# Antibody variants against PTS lactose/cellobiose transporter subunit IIA

The target is bacterial PTS lactose/cellobiose transporter subunit IIA.

Target sequence: MNSPEYLEAIMGLIMYGGEAKGFASQAIRAAKEGRIDEAEQLLQDATASLNIAHKSQTQLLAKEASGESVELSLLMVHGQDHLMNALTFIDLAKEFVDLYKQIG

Starting antibody Fv: VH: QVQLVQSGAEVKKPGSSVKVSCKASGGSLSHYAIHWVRQAPGQGLEWMGEIIPKVGLTDYNQRFKGRVTITADESTSTAYMELSSLRSEDTAVYYCAREPLITLAHYLDIWGQGTLVTVSS VL: DIVMTQTPLSLSVTPGQPASISCRSSQSLLDLGGYTHLHWYLQKPGQSPQLLIYEVSKRASGVPDRFSGSGSGTDFTLKISRVEAEDVGVYYCMQGNALPNTFGQGTKLEIK

Co-folded model of the target and the binder:
Amino acid sequence: MNSPEYLEAIMGLIMYGGEAKGFASQAIRAAKEGRIDEAEQLLQDATASLNIAHKSQTQLLAKEASGESVELSLLMVHGQDHLMNALTFIDLAKEFVDLYKQIG
Amino acid sequence: QVQLVQSGAEVKKPGSSVKVSCKASGGSLSHYAIHWVRQAPGQGLEWMGEIIPKVGLTDYNQRFKGRVTITADESTSTAYMELSSLRSEDTAVYYCAREPLITLAHYLDIWGQGTLVTVSS
Amino acid sequence: DIVMTQTPLSLSVTPGQPASISCRSSQSLLDLGGYTHLHWYLQKPGQSPQLLIYEVSKRASGVPDRFSGSGSGTDFTLKISRVEAEDVGVYYCMQGNALPNTFGQGTKLEIK
């Protein structure tokens, strides 16, 4: 039920989702301090980390589509929460960087 | 400016293996995935699998049933595709292509020149 | 697997005339993040495929504005407003929504 591949995919969601939020947070901070080019690079790093997390989710979805039962667990739900929160946070971080760029 | 340069054409016997290389010239593979796509003579494009070199994450087309192995060496900016238990129907041009991970669009922006693999019957 | 169906499979076009290529997917290509993972590639004779249109309608760098893409859900169209001799080749749609990624059969464009 909890295969090594299943746990690896969940840990990918948590780890790379967290990394994405970290880069996005750094991007907002850099933009606030007037370093817009650095902020835009950090947003790219955040998006790349989010994409890695998303590919971990795709592995889980491929298992379910093949008819393999994917067991719900609190850890899996926690991993999905990390992915969705990181997506939203990056979208907002892009808006903050654009805002600082406009008012700077 | 960035190019994907693939290894040269190969002629192989049925039952053997082939390993094709794909080197990124003029840039790194940070924030990219490398995909492998093949094209049999007169046929369309068939996706074989992908790797994210930075973290070693791979995905494969199940049609190949474990015959394909994709690896990468980030330090040399080189990806590899190995196809084992070759059959005559594996005769094709094998392409590598890269996906920018800085978007979630999943498109292939740069393709290698292709590597012809001929499996003699 | 998501099946990508292109029509027509072959086109013969007088230079300067428009061309239109249809691509239909067996399921929606809209993901949870609001992206539609539908892309178009051109393979000119003797060359590797090259990116033409990504995310349905966005032109890749260096692609002339006579190329346009449209569609949503399962139905997509590539249009060339005025076909030129350099447009000859095979056009492929591709979905990046699910694994395995899949291509349409290709549409061969020829000059009449």
């Amino acid at each position: 039920m909890n295969s090594p591949e299943y746990l690896e995919a969940i840990m990918g969601l948590i780890m790379y989702g967290g990394e994405a939020k970290g880069f996005a947070s750094q991007a907002i901070r850099a933009a606030k301090e007037g370093r817009i080019d650095e902020a835009e690079q950090l947003l790219q790093d955040a998006t790349a980390s989010l994409n890695i997390a998303h590919k971990s989710q795709t592995q889980l979805l491929a298992k379910e589509a093949s008819g393999e039962s994917v067991e719900l667990s609190l850890l899996m739900v926690h991993g999905q929460d990390h992915l969705m929160n990181a997506l939203t946070f990056i979208d907002l971080a892009k808006e903050f960087v654009d805002l600082y760029k406009q008012i700077g | 400016q960035v190019q994907l340069v693939q290894s040269g054409a190969e002629v192989k016997k049925p039952g053997s293996s082939v390993k094709v290389s794909c080197k990124a010239s003029g840039g790194s593979l940070s924030h990219y995935a490398i995909h492998w796509v093949r094209q049999a003579p007169g046929q369309g494009l068939e996706w074989m699998g992908e790797i994210i070199p930075k973290v070693g994450l791979t995905d494969y087309n199940q049609r190949f049933k474990g015959r394909v192995t994709i690896t990468a060496d980030e330090s040399t900016s080189t990806a590899y595709m190995e196809l084992s238990s070759l059959r005559s129907e594996d005769t094709a041009v094998y392409y590598c292509a890269r996906e920018p991970l800085i978007t979630l669009a999943h498109y292939l922006d740069i393709w290698g020149q292709g590597t012809l693999v001929t499996v003699s019957s | 697997d998501i099946v990508m169906t292109q029509t027509p499979l072959s086109l013969s076009v007088t230079p300067g005339q428009p061309a239109s290529i249809s691509c239909r997917s067996s399921q929606s290509l809209l993901d949870l993040g609001g992206y539609t993972h539908l892309h178009w590639y051109l393979q000119k004779p003797g060359q590797s495929p090259q990116l033409l249109i990504y995310e349905v309608s966005k032109r890749a760098s260096g692609v002339p504005d006579r190329f346009s893409g449209s569609g949503s859900g399962t139905d997509f169209t590539l249009k060339i407003s005025r076909v030129e001799a350099e447009d000859v080749g095979v056009y492929y749609c591709m979905q990046g929504n699910a694994l395995p990624n899949t291509f349409g059969q290709g549409t061969k464009l020829e000059i009449k």

All structures and binding outcomes described here are computed predictions, not measurements.

## The heavy-chain loops

Round 1 makes H:p.Val55Ile in CDR-H2, and predicted affinity decreases. (H: and L: mark the antibody's heavy and light chains, target residues have no prefix, and each chain is numbered sequentially.) H:Val55 rests against Tyr16 and Ile52 of the target. Isoleucine is similar but one carbon larger, so the space may be too snug for it. The variant cannot be placed reliably on the target, which leaves that explanation a guess. Valine stays.

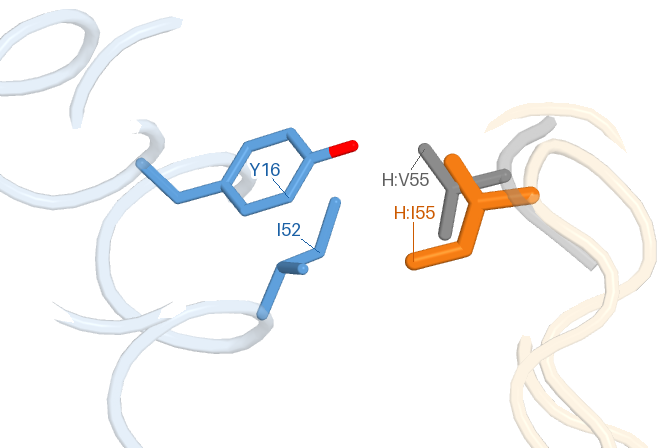
H:p.Val55Ile beside Tyr16 and Ile52, with the old side chain in gray, the new one in orange and target residues in blue. Throughout, dashed lines are the polar contacts of just the one model drawn; a bond that most other predictions lack is treated as absent in the text.

Round 2 brings H:p.His31Arg to CDR-H1, and predicted binding is stronger. The histidine hydrogen-bonds to Asp45 and lies against Ala48. Arginine forms a salt bridge with Asp45 and a hydrogen bond to Gln44. Its longer reach and dependable positive charge probably suit this acidic, polar patch better than a mostly neutral histidine does. The variant becomes the best design so far.

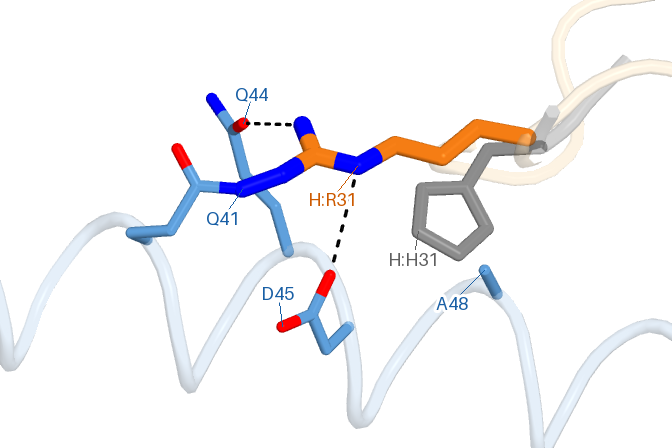
H:p.His31Arg with target residues Gln41, Gln44, Asp45 and Ala48.

With H:p.Leu104Lys in CDR-H3, round 3 sees predicted affinity decrease sharply. The leucine sits against Leu50 and Asn51, while the lysine variant yields no trustworthy model of the complex. A likely cause is the cost of stripping water from a charged group at a site that suits a hydrocarbon. The mutation is dropped.

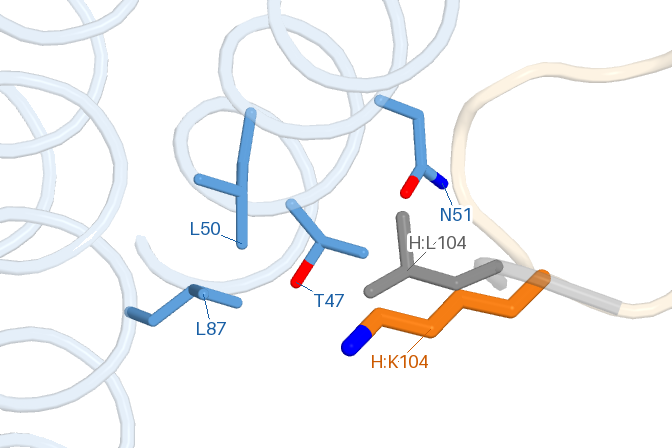
H:p.Leu104Lys among target residues Thr47, Leu50, Asn51 and Leu87.

In round 4, H:p.Lys54Arg in CDR-H2 increases predicted affinity. The lysine has no lasting contact with the target, whereas arginine makes a salt bridge with Glu19. Both are positive, so the difference is probably geometric: arginine's flat guanidinium group reaches slightly farther and pairs well with a carboxylate. H:Arg54 is carried forward.

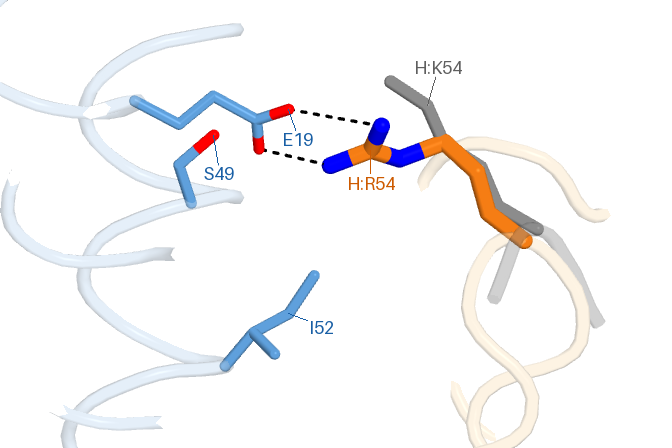
H:p.Lys54Arg near target residues Glu19, Ser49 and Ile52.

Round 5 tests H:p.Ser30Arg in CDR-H1, giving stronger predicted binding. The short serine has no stable partner on the target, but arginine joins H:Arg31 in pairing with Asp45. Elsewhere, H:Arg31 settles against Gln44 and Ala48, and L:Leu32 meets Leu61. The backbone of H:Thr58 loses its hydrogen bond to Gln59, and L:Leu99 leaves the target's Thr58. The added salt bridge and packing appear to outweigh these losses, and the mutation is kept.

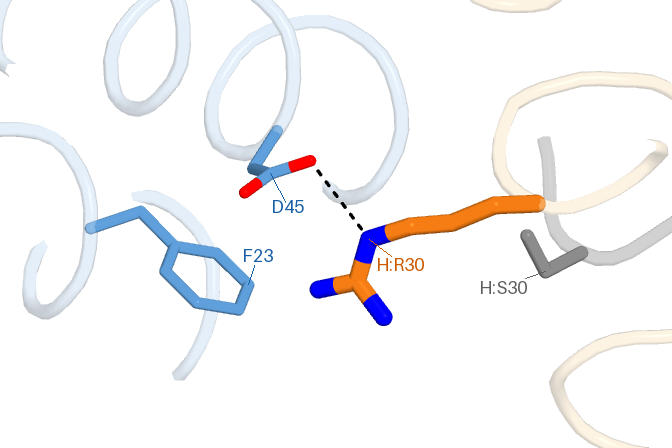
H:p.Ser30Arg with target residues Phe23 and Asp45.

Round 6, H:p.Pro100Asn in CDR-H3, leaves predicted affinity about the same. Proline and asparagine both only graze Asn51. H:Ile102 gains contact with Thr47 while the backbone of H:Thr103 loses its hydrogen bond to Asn51, and these shifts may offset each other. The best design so far keeps its proline.

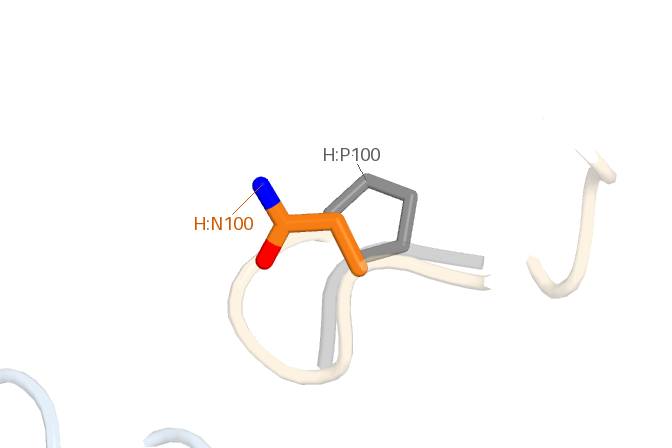
H:p.Pro100Asn, with no target residue near enough to be drawn.

## CDR-L3 and the patch around Gln44

Round 7 introduces L:p.Asn97Leu in CDR-L3, and predicted affinity increases. Asparagine merely brushes Thr58. Leucine fits against that residue and also hydrogen-bonds to it through the backbone. The heavy chain responds too: H:Leu104 gains contact with Leu50, and H:His106 forms hydrogen bonds to Asn51 and His54. Threonine offers a methyl group as well as a hydroxyl, so a nonpolar neighbor may seat both CDR3 loops better along this helix. Leucine is retained.

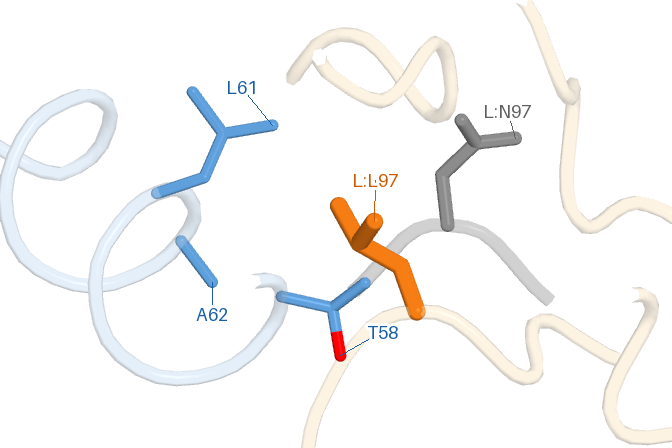
L:p.Asn97Leu beside target residues Thr58, Leu61 and Ala62.

In round 8 the mutation is H:p.Arg31Ala in CDR-H1, and predicted binding is weaker. In the best design so far, this arginine hydrogen-bonds to Gln44 and to the side chain and backbone of Gln41. It also lies along Gln44 and Ala48 and pairs with Asp45. Alanine maintains none of this, and H:Ile102 also loses its hold on Gln44. The neighboring H:Arg30 apparently cannot compensate, so H:Arg31 stays.

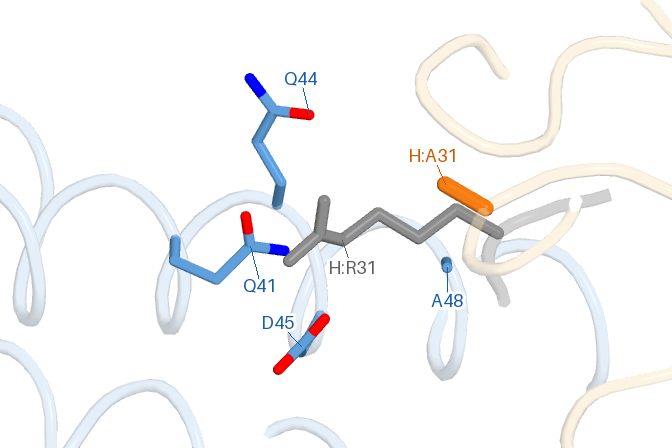
H:p.Arg31Ala with target residues Gln41, Gln44, Asp45 and Ala48.

Round 9 places H:p.Ile102Asn in CDR-H3, with little change in predicted binding. Isoleucine leans on Gln44, whereas asparagine only skims Gln44 and Thr47. Hydrogen bonds also disappear between H:Arg31 and Gln44, and from H:His106 and the H:Leu101 backbone to Asn51. The contacts do not explain why these losses cost so little. The mutation is not adopted.

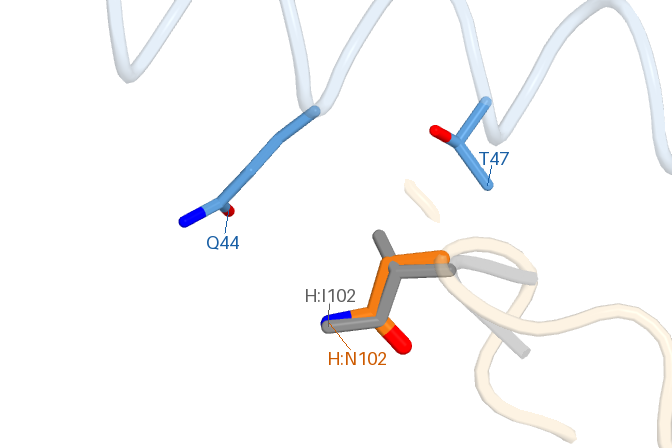
H:p.Ile102Asn near target residues Gln44 and Thr47.

After L:p.Leu97Gln in CDR-L3, the mutation of round 10, predicted affinity decreases. Glutamine gives up leucine's packing and backbone hydrogen bond, leaving only faint contact with Thr58. H:Leu101 and H:His106 lose contacts with Asn51, and H:Leu104 parts from Leu50. Both asparagine and the longer glutamine fare worse than leucine, which suggests that nonpolar character matters more here than reach. L:Leu97 remains.

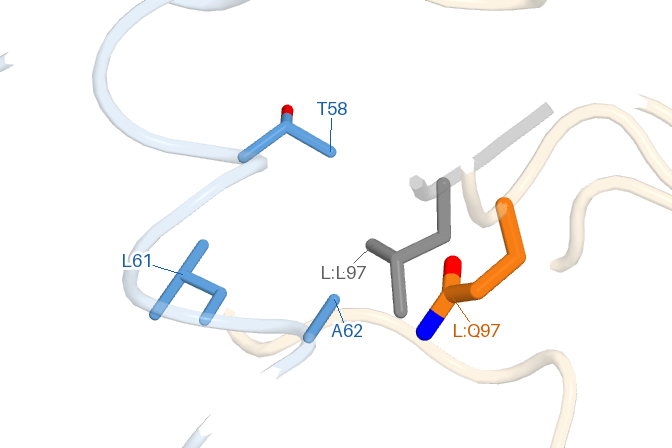
L:p.Leu97Gln beside target residues Thr58, Leu61 and Ala62.

## Loops of both chains along the Asp45 to Leu61 stretch

Round 11 makes L:p.Asp31Arg in CDR-L1, and predicted binding weakens. Aspartate hydrogen-bonds to His54. Arginine bonds to both His54 and Gln57 and lies across His54, Thr58 and Leu61, which looks richer locally. However, H:His106 loses its hydrogen bonds to Asn51 and His54, and H:Leu104 loses Leu50. The bulkier, oppositely charged residue may gain its contacts at the expense of CDR-H3, a reason to inspect the whole interface after any mutation. Aspartate is kept.

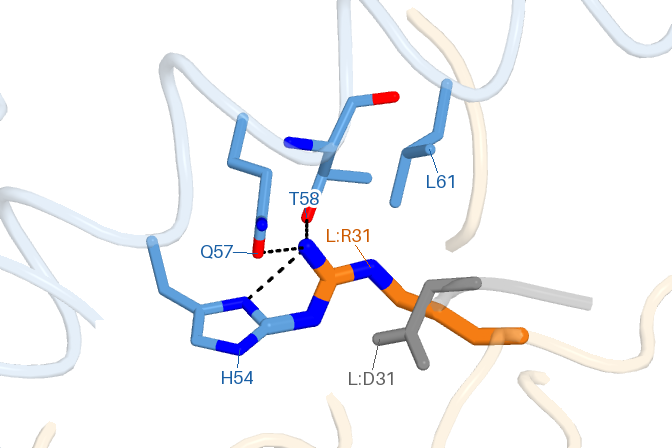
L:p.Asp31Arg among target residues His54, Gln57, Thr58 and Leu61.

For H:p.Pro100Leu in round 12, predicted affinity is essentially unchanged. Proline's glancing contact with Asn51 goes, leucine finds no steady partner, and the H:Leu101 backbone loses its hydrogen bond to Asn51. Together with round 6, this suggests that the side chain at this CDR-H3 position contributes little, whether polar or nonpolar. Proline stays.

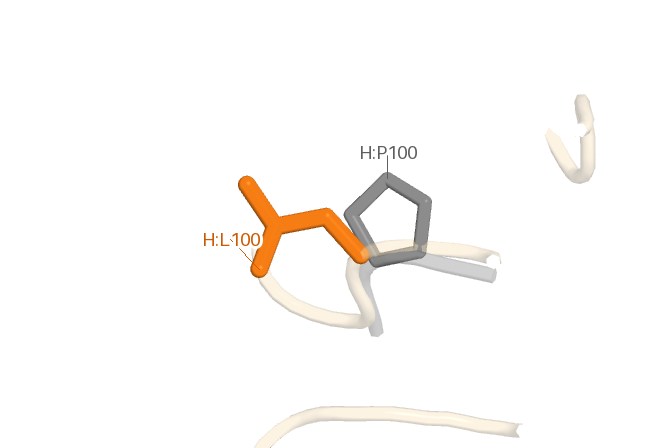
H:p.Pro100Leu, with no target residue close enough to appear.

Round 13 tries H:p.Arg30Thr in CDR-H1, which lowers predicted affinity. The salt bridge from this position to Asp45 disappears and nothing replaces it. Like the original serine, threonine is short and uncharged, so length and positive charge are the likely reasons arginine does better than either. The best design so far retains H:Arg30.

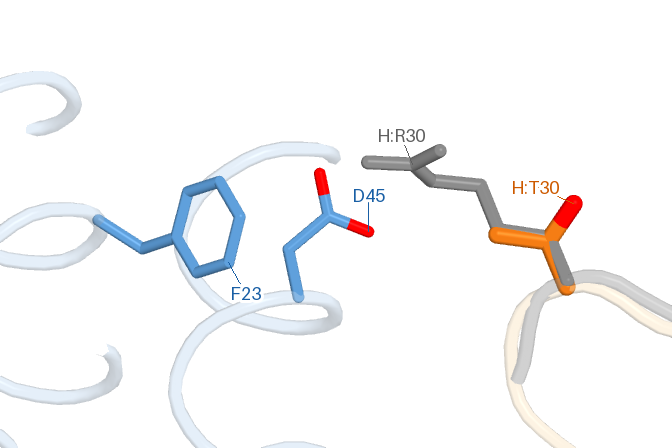
H:p.Arg30Thr with target residues Phe23 and Asp45.

Round 14 puts L:p.Leu99Ser into CDR-L3, and predicted binding holds roughly steady. By this stage the leucine engages the target only through a backbone hydrogen bond to Gln59, and serine preserves it. A main-chain contact can survive a very different side chain, which probably explains the tolerance. Serine is not carried forward.

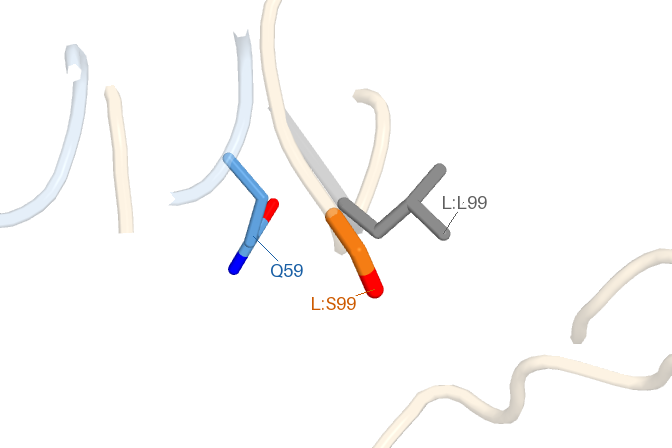
L:p.Leu99Ser next to target residue Gln59.

With L:p.Gly33Leu in CDR-L1, round 15 gives stronger predicted binding. Glycine has no side chain and no persistent contact. Leucine reaches His54, Met84 and Leu87, and nearby L:Asp31 now rests against Thr58. Methionine and leucine present a hydrophobic surface, and shielding it from water plausibly supplies the gain. The mutation joins the best design so far.

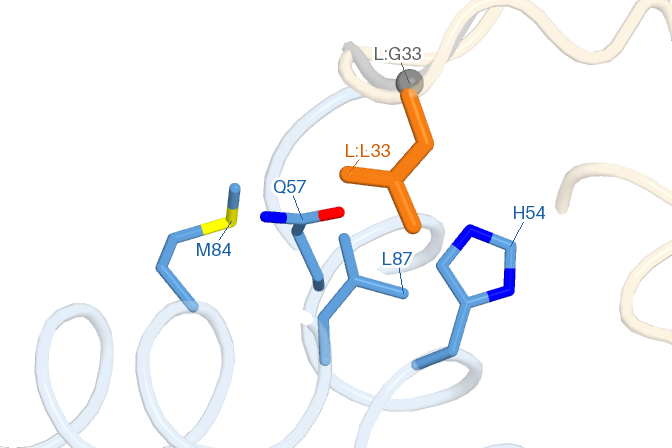
L:p.Gly33Leu among target residues His54, Gln57, Met84 and Leu87.

In round 16, H:p.Leu101Ile in CDR-H3 decreases predicted affinity. Both isomers touch Ala48 and Asn51, but isoleucine lacks the backbone hydrogen bond to Asn51. Packing is also lost between H:His106 and His54 and between L:Asp31 and Thr58, although H:Arg54 gains contact with Phe23. The same backbone bond vanishes without clear cost in rounds 9 and 12, so it is unlikely to be the whole cause. Isoleucine branches closer to the main chain and may shift the loop more broadly. Leucine stays.

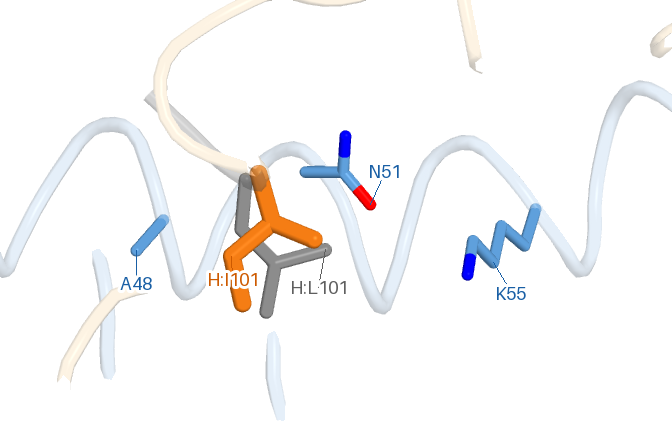
H:p.Leu101Ile near target residues Ala48, Asn51 and Lys55.

## The whole interface

The best design overall is the one from round 15, carrying H:p.Ser30Arg/p.His31Arg/p.Lys54Arg and L:p.Gly33Leu/p.Asn97Leu. Its predicted binding is much stronger than that of the starting design, and its interface is modelled with confidence.

Final antibody Fv: VH: QVQLVQSGAEVKKPGSSVKVSCKASGGSLRRYAIHWVRQAPGQGLEWMGEIIPRVGLTDYNQRFKGRVTITADESTSTAYMELSSLRSEDTAVYYCAREPLITLAHYLDIWGQGTLVTVSS VL: DIVMTQTPLSLSVTPGQPASISCRSSQSLLDLLGYTHLHWYLQKPGQSPQLLIYEVSKRASGVPDRFSGSGSGTDFTLKISRVEAEDVGVYYCMQGLALPNTFGQGTKLEIK

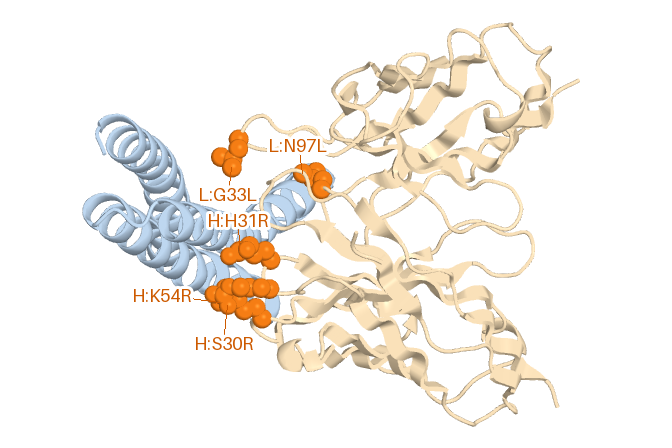
The final complex, with the target in pale blue, the antibody in pale orange and the side chains that differ from the start as orange spheres.

Opposite the target's acidic residues, the predictions favor arginine. H:Arg30 and H:Arg31 pair with Asp45, the latter also engaging Gln41 and Gln44, and H:Arg54 pairs with Glu19. The charges are reversed at Lys55, which forms salt bridges with H:Glu50 and H:Glu99, although no round tests those positions.

For packing, the predictions favor leucine: H:Leu101 against Ala48 and Asn51, H:Leu104 against Leu50, Asn51 and His54, L:Leu97 against Thr58, and L:Leu33 against His54, Met84 and Leu87. They also favor keeping the compact H:Val55 beside Tyr16 and L:Asp31 beside His54. H:Pro100, H:Ile102 and L:Leu99 tolerate the replacements tried.

The predictions argue against shortening the CDR-H1 arginines, placing lysine at H:104 or an amide at L:97, and putting arginine at L:31. Even a seemingly mild change to isoleucine at H:55 or H:101 weakens predicted binding, so these sites appear to need a particular shape as well as a nonpolar side chain.